# Editing a nanobody against a Naumovozyma glutaredoxin domain-containing protein

The target was a glutaredoxin domain-containing protein from Naumovozyma: MHIPENLRLVLIIIFFTVLYYHRHKKENKMVAQETIDYVQKLIKENKIIVFAKSYCPYSIATRRTLFNDCKVPQSKALVLELDLMQDGQEIQQALLAINGQKTVPHVYIAGEFIGGNHELQQIFQSGELQKKLAPILA

The starting nanobody, numbered sequentially along its chain, was: QVQLVESGGGLVQPGGSLRLSCAASGFTFSDYAMNWYRQVPGQGLEWVTSIFPDGDILYADSVKGRFTVSRDNPKSTVSLQMNSLKPEDTGVYYCMAESEALGGEEHWGQGTQVTVSS

The predicted pose of the binder on its target:
């Protein structure tokens, strides 16, 4: 069976177009998952981590509660100011995918998602925050 | 429609006082943190103070002891009493309303000029 020359060229073009489309689609999916994996690694590796924005009043209140009211040493917590980071928007999108919260701050203690400032203040007032921090601060 | 309108800015000598006001409409005022920011010439936007729905108040270190924020929920207003003003306090002062629960929507006023100069 003979295949005409121009049909072979068309099939070659289609083949490489399909490979390009498939590779491009796969690469976009991997970039998004790489950010999620990076954020999850940060959460696992840091006993206290806050994803914040430097100008956000709720992020400011959260930092005051942790570092001033609860006396958490700066060396025991990681605070990421997403507005000051080149990849801050990607990290915030990954956080939304991980925990469903749109807004900063995102507070994690010992890998547990506490939530934002509202949730942090609730457990601070009840004494539960101090209980969660005690093993870390000891 | 959401609206924030600042007033009370002006020219004052060092050591003087001004009272800024921000009138709000178009949202449930008592649910929002009310915030003051300033744009200082040659610098970026600087957070000044916040007053939260539960009555908690935060001040930037640079204004603590000199500025007092207050809110009047029935009148939907927030005020900033500024005492012992310094040339460094010169800038455009913006009122901002934010609720953590409502997707972090920020509502900004147009700003009012404060100039501290001899």
């Amino acid at each position: 069976m003979h295949i005409p020359e121009n049909l072979r060229l068309v099939l070659i073009i289609i083949f490489f177009t399909v490979l390009y489309y498939h590779r491009h689609k796969k690469e976009n999916k991997m970039v998004a998952q790489e950010t999620i994996d990076y954020v999850q690694k940060l959460i696992k590796e840091n006993k206290i981590i806050v994803f914040a924005k430097s100008y956000c009043p709720y992020s400011i209140a959260t930092r005051r509660t942790l570092f001033n009211d609860c006396k958490v040493p700066q060396s025991k917590a990681l605070v990421l100011e997403l507005d000051l980071m080149q990849d801050g928007q990607e990290i915030q999108q990954a956080l939304l995918a991980i925990n469903g919260q749109k807004t900063v701050p995102h507070v994690y203690i010992a890998g547990e998602f506490i939530g934002g400032n509202h949730e942090l203040q609730q457990i601070f007032q009840s004494g539960e925050l101090q209980k969660k921090l005690a093993p870390i601060l000891a | 429609q959401v609206q924030l309108v600042e007033s009370g800015g002006g020219l004052v000598q060092p050591g003087g006082s001004l009272r800024l006001s921000c009138a709000a409409s178009g949202f449930t005022f008592s649910d929002y943190a009310m915030n003051w920011y300033r744009q200082v010439p040659g610098q970026g936007l600087e957070w000044v103070t916040s007053i939260f729905p539960d009555g908690d108040i935060l001040y930037a270190d640079s204004v603590k002891g000199r500025f007092t924020v207050s809110r009047d929920n029935p009148k939907s207003t927030v005020s900033l009493q500024m005492n012992s003003l310094k040339p460094e306090d010169t800038g455009v002062y913006y009122c901002m309303a934010e609720s953590e629960a409502l997707g972090g929507e920020e509502h900004w006023g147009q700003g009012t000029q404060v100039t501290v100069s001899s």

All structures and binding outcomes here were predicted by computation, and none was measured.

## Mutant 1: D56->Q, E98->G and E100->Y

In the starting design, which served as the first reference, binder D56 formed a salt bridge with target R64. In CDR3, E98 and E100 lay against target Y58, and E100 also hydrogen-bonded to the backbone of target N117 and H118. Replacing all three brought a large predicted loss. The mutant could not be placed reliably on the target. Lost polar bonds or a looser glycine-containing loop may have contributed.

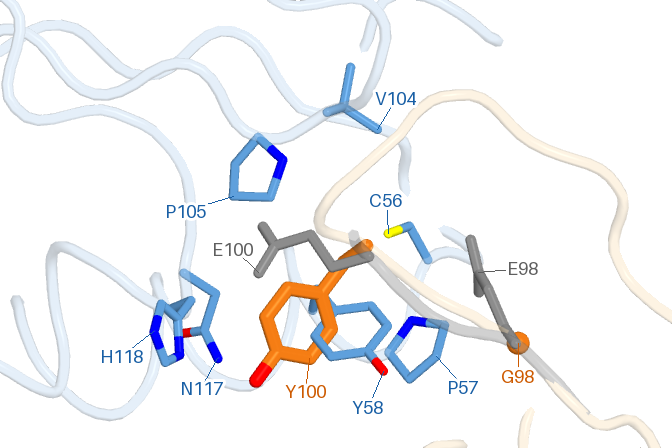
E100->Y and E98->G overlaid on the reference pose near target Y58, N117 and H118, with old side chains gray, new ones orange and target residues blue. Dashes in these pictures mark polar contacts in a single prediction; the description keeps to bonds found in a majority of the models.

## Mutant 2: L58->I and G104->A

Binder L58, in CDR2, rested on the target helix bearing I60, A61 and R64, while G104 in CDR3 grazed target T103. These edits were predicted to diminish binding sharply. No dependable pose emerged. Isoleucine's branching may have fitted the helix poorly, or the loop may have needed glycine's flexibility.

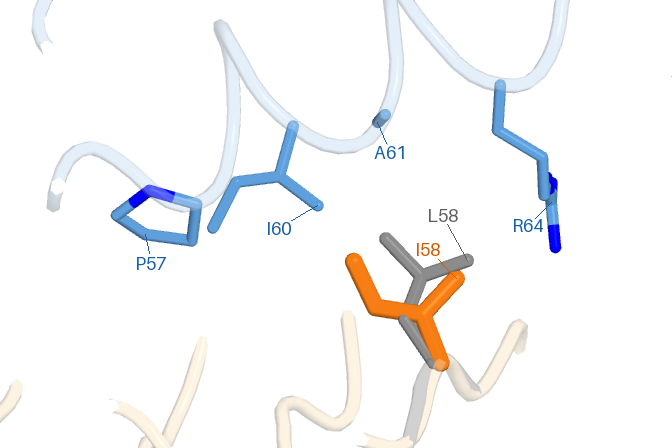
L58->I overlaid on the reference pose beside target I60, A61 and R64.

## Mutant 3: I57->E, L58->E and E100->L

Binder I57 brushed target R64, its neighbor L58 covered the helix, and E100 bonded to the target backbone. The result was a large predicted loss, with the binding geometry left uncertain. Any attraction between the new glutamates and target R64 was presumably outweighed by losing nonpolar packing, backbone recognition or both.

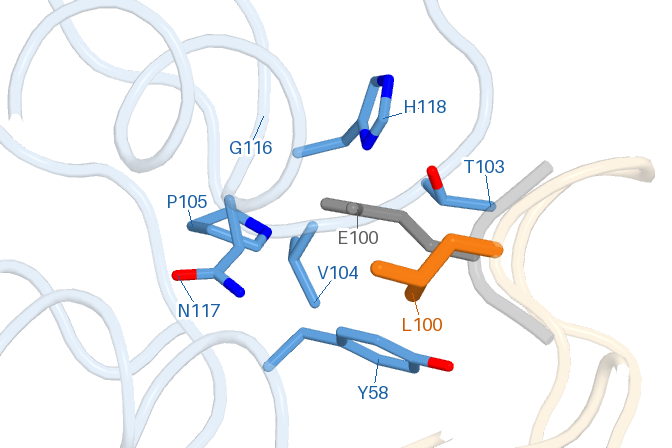
E100->L overlaid on the reference pose near target G116, N117 and H118.

## Mutant 4: A101->L and E106->K

In CDR3, A101 had no lasting contact and E106 only skimmed target Y55. Predicted binding was essentially unchanged, and neither edit was kept. The new L101 reached target H118, while K106 found no steady partner. The added contact may have been worth little, or the charge reversal may have offset it.

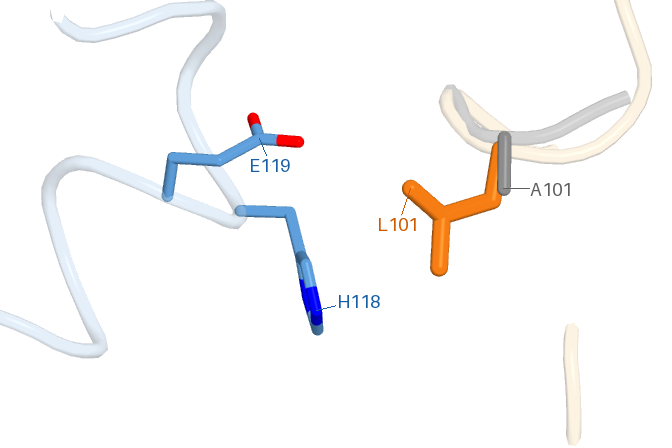
A101->L near target H118 and E119, with the reference overlaid on the mutant's pose.

## Mutant 5: F52->M, E98->V and E106->V

F52 in CDR2 touched target P57, Y58 and A61. Binder E98 met target Y58, and E106 lay at the fringe of target Y55. The prediction came out about level, so the reference stood. M52 gave up target A61 and V106 made no steady contact, but V98 added target P57 and binder P53 settled against target Y58. These shifts may have balanced, suggesting that neither the ring at 52 nor the charge at 98 was essential.

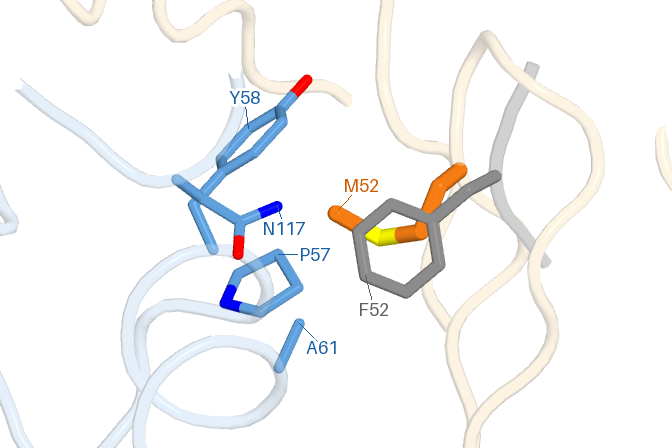
F52->M beside target P57, Y58 and A61.

## Mutant 6: S99->D

S99 in CDR3 made only glancing contact with target Y58. Aspartate was predicted to diminish binding. Its contacts could not be assigned with confidence, but a further negative charge between binder E98 and E100 might have disturbed the loop's shape.

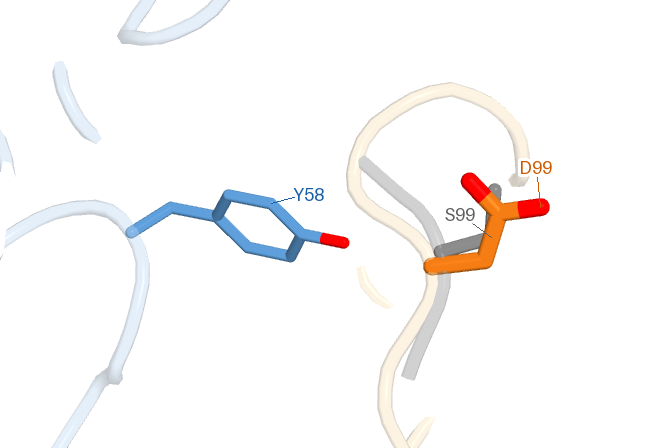
S99->D beside target Y58.

## Mutant 7: N35->L, L58->R and S99->F

N35 in CDR1 sat against target P57, binder L58 lay on the helix, and S99 grazed target Y58. A large predicted loss followed. With no trustworthy pose, the cause remained open: the mutant had removed a polar amide, charged a nonpolar contact and added bulk to CDR3 at once.

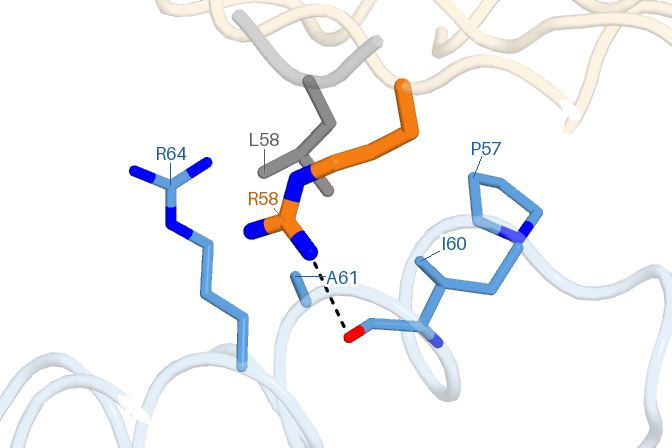
L58->R near target I60, A61 and R64.

## Mutant 8: A33->S and A101->L

A33 in CDR1 touched target Y58, whereas binder A101 had no regular partner. The pair was predicted to boost binding and became the reference. S33 kept the packing and added hydrogen bonds to target Y58, and L101 again leaned on target H118. Serine offers a hydroxyl for little extra volume, which plausibly suited a close approach to tyrosine. Neither edit was tried alone, so the credit could not be divided.

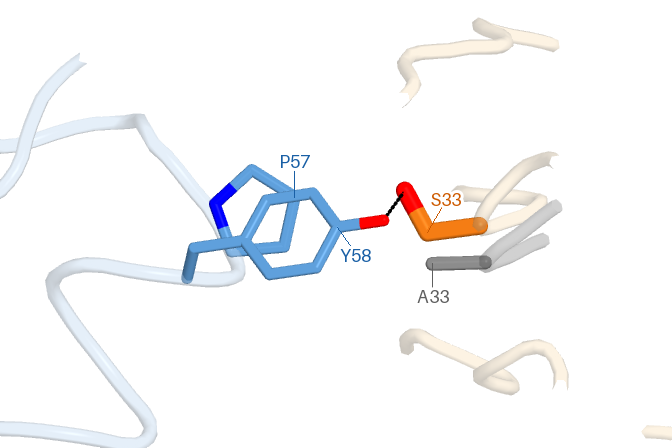
A33->S beside target P57 and Y58.

## Mutant 9: L58->F and E98->K

Binder L58 spanned target I60, A61 and R64, while E98 held target Y58 through packing and a backbone hydrogen bond. The edits produced a large predicted loss and no credible pose. The ring may have been awkward against the helix, and lysine may have been unwelcome beside the largely nonpolar target P57 and Y58.

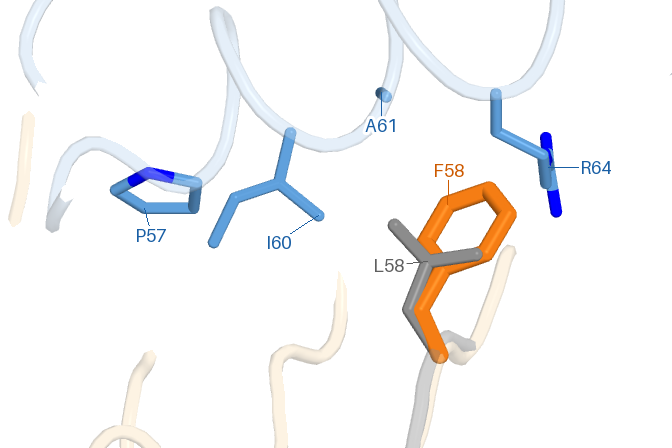
L58->F overlaid on the reference pose near target I60, A61 and R64.

## Mutant 10: E106->K

Binder E106 had only marginal contact with target Y55. Reversing its charge was predicted to diminish binding greatly, and the complex was no longer modelled with confidence. So faint a contact did not explain the result, especially as the same edit had been tolerated in mutant 4.

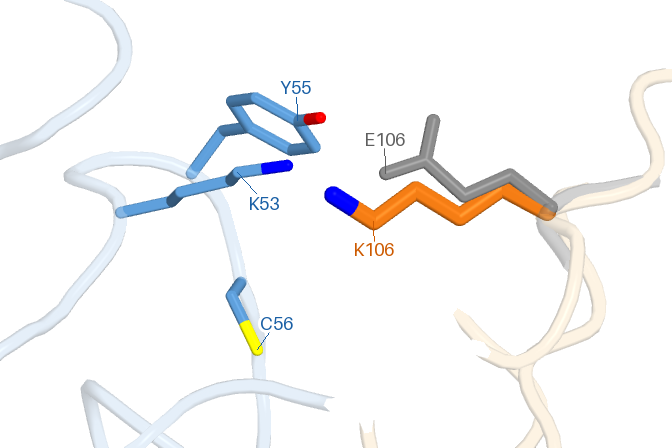
E106->K overlaid on the reference pose near target K53, Y55 and C56.

## Mutant 11: L58->F

Here binder L58, which touched target I60, A61 and R64, was changed alone. The outcome was a predicted loss. F58 retained target A61 and R64 but lost I60, suggesting that a flat ring followed the helix less well than leucine. The steeper loss of mutant 9 implied that E98->K had done additional harm there.

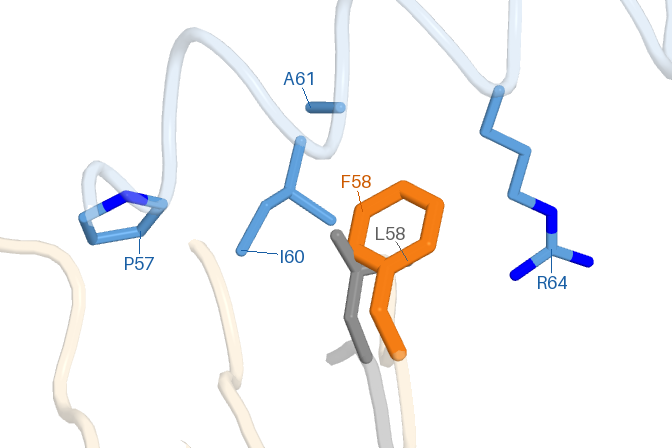
L58->F beside target P57, I60, A61 and R64.

## Mutant 12: F52->Y and E100->P

Binder F52 lay on target P57, Y58 and A61. E100 touched target Y58, G116 and N117 and made backbone-mediated hydrogen bonds with target T103, N117 and H118. Predicted binding fell steeply, leaving no reliable pose. Proline lacks both a carboxylate and a backbone NH and probably could not sustain that network, although the tyrosine hydroxyl may also have interfered.

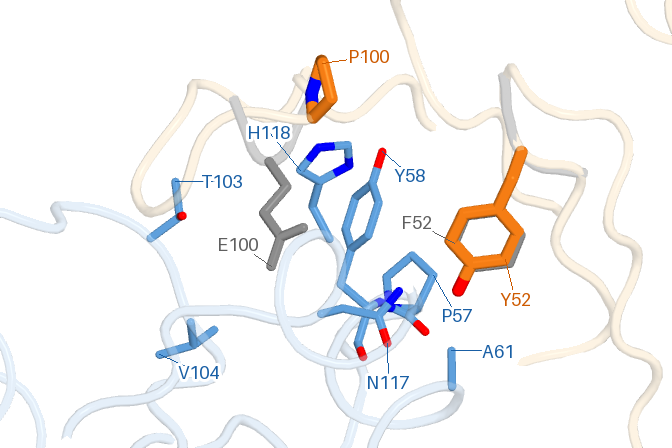
E100->P and F52->Y overlaid on the reference pose near target Y58, T103, N117 and H118.

## Mutant 13: E100->K

Binder E100 bonded to the backbone of target N117 and H118, at the start of a helix. Lysine alone caused a large predicted loss, and its placement was uncertain. The first turn of a helix exposes NH groups that favor a carboxylate. That preference probably outweighed any attraction of lysine to nearby target E119, and it was consistent with the losses of mutants carrying tyrosine, leucine or proline here.

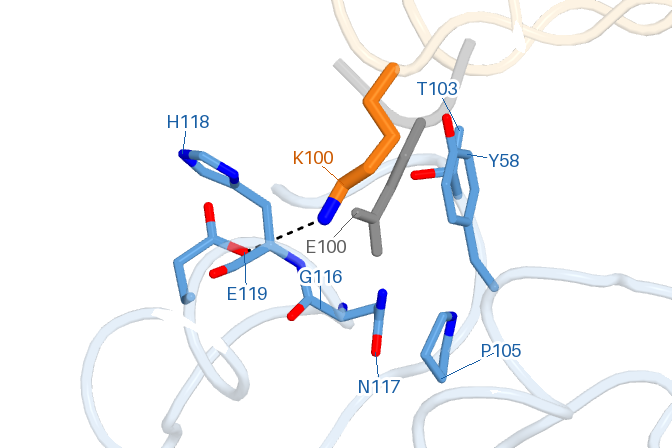
E100->K near target N117, H118 and E119.

## Mutant 14: D54->N, E98->M and E106->K

D54 in CDR2 had no persistent contact, E98 rested on target Y58, and E106 skimmed target Y55. Together the edits gave a predicted gain, and all three entered the reference. M98 preserved the backbone hydrogen bond and stretched across target C56, P57 and Y58. K106 hydrogen-bonded to target Y55, while N54 remained unengaged.

Flexible, nonpolar methionine plausibly suited this patch, in keeping with the earlier tolerance of valine, but its share was not isolated. The contrast with mutant 10 suggested that the effect of K106 depended on the surrounding sequence.

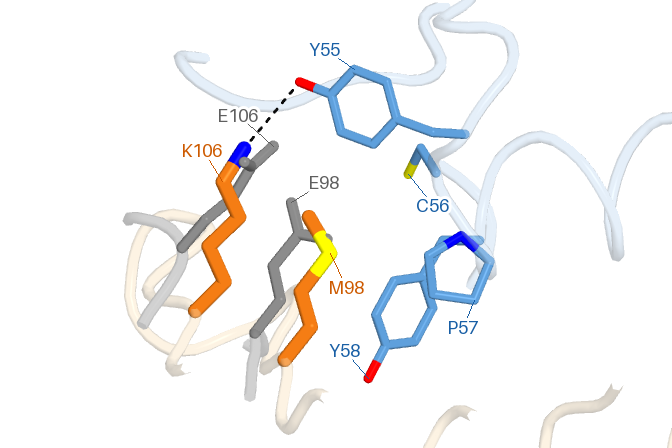
E98->M and E106->K beside target Y55, C56, P57 and Y58.

## Mutant 15: N35->I

Binder N35 abutted target P57. Isoleucine was predicted to diminish binding severely, and no convincing arrangement was found. Although proline is nonpolar, the site may have required asparagine's shape, or its ability to hydrogen-bond within the nanobody.

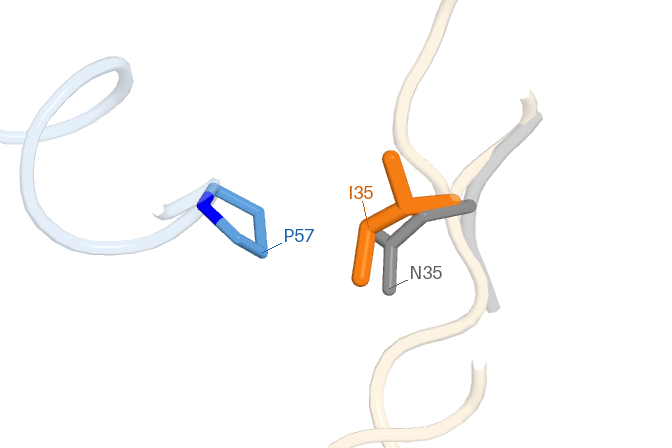
N35->I overlaid on the reference pose beside target P57.

## Mutant 16: N35->Y, F52->H and K106->V

Binder N35 and F52 both touched target P57, and K106 bonded to target Y55. The combination gave a large predicted loss without a well-defined complex. Tyrosine may have crowded the proline, histidine made position 52 more polar, and valine could not supply lysine's side-chain hydrogen bond. Any of these might have mattered.

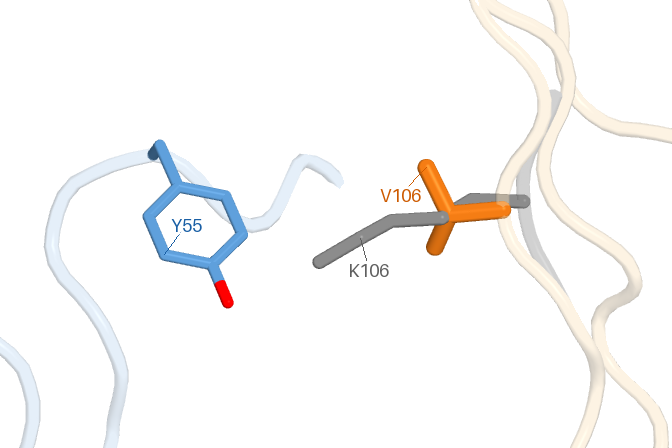
K106->V overlaid on the reference pose beside target Y55.

## Mutant 17: P53->F and M96->E

P53 in CDR2 lightly touched target Y58, and M96 in CDR3 lay against target P57. Their replacement was predicted to diminish binding substantially. Neither new residue held a steady contact. Elsewhere, binder N35 lost target P57, M98 lost target C56, and Y59 lost a backbone hydrogen bond to target R64. The spread suggested a shifted interface, perhaps from a partly buried charge or a reshaped CDR2.

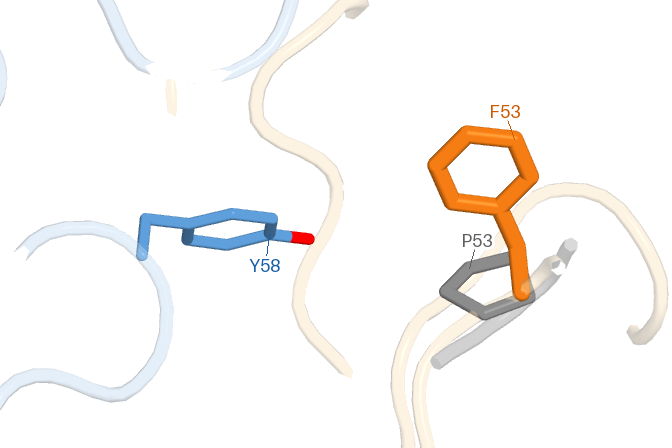
P53->F near target Y58.

## Mutant 18: F52->L

Binder F52 contacted target P57, Y58 and A61. Leucine yielded a predicted gain and was kept. L52 touched only target Y58, and binder Y59 lost its backbone bond to target R64. However, binder P53 now rested on target Y58, and E100 regained a backbone hydrogen bond to target T103. The smaller side chain may have let the loops seat better. Methionine had likewise been accompanied by the P53 contact in mutant 5, though with other edits and no net gain.

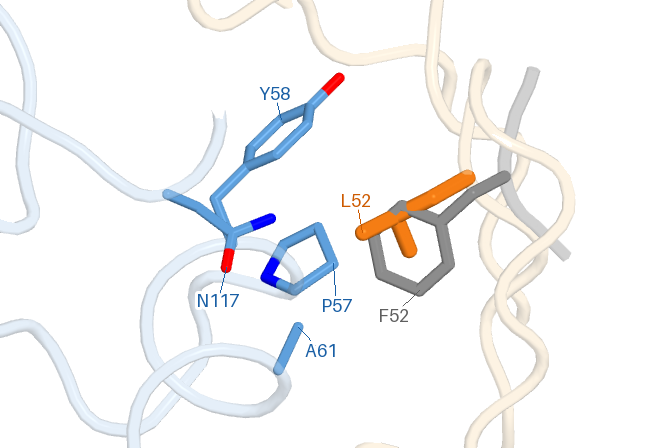
F52->L beside target P57, Y58 and A61.

## What the target wanted from a binder

Mutant 18 was the best design overall, with a confidently modelled interface and a large predicted gain over the start. It carried A33->S, F52->L, D54->N, E98->M, A101->L and E106->K: QVQLVESGGGLVQPGGSLRLSCAASGFTFSDYSMNWYRQVPGQGLEWVTSILPNGDILYADSVKGRFTVSRDNPKSTVSLQMNSLKPEDTGVYYCMAMSELLGGEKHWGQGTQVTVSS

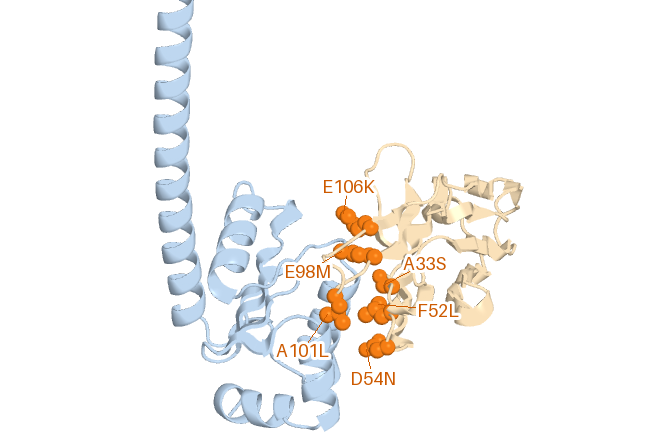
The whole final complex, with the target pale blue, the binder pale orange and side chains that differ from the start as orange spheres.

The predictions favored a close fit around target P57 and Y58. On the binder, this meant a small hydroxyl at 33, asparagine at 35, leucine at 52 and an uncharged, flexible side chain at 98. Among the retained edits, only leucine 52 showed its benefit in isolation.

On either side, the predictions favored glutamate at 100, facing the backbone of target N117 and H118, and leucine at 58, lying along target I60, A61 and R64. The best design also set L101 against target H118, kept the salt bridge from D56 to target R64, and used framework Y37 and W47 to meet target Y55 and I60, respectively.

The predictions disfavored lysine at binder positions 98 and 100, aspartate at 99, isoleucine at 35, phenylalanine at 58, and the joint replacement of P53 and M96 by phenylalanine and glutamate. Lysine at 106 was tolerated only in some combinations and could not be assumed to transfer to another design.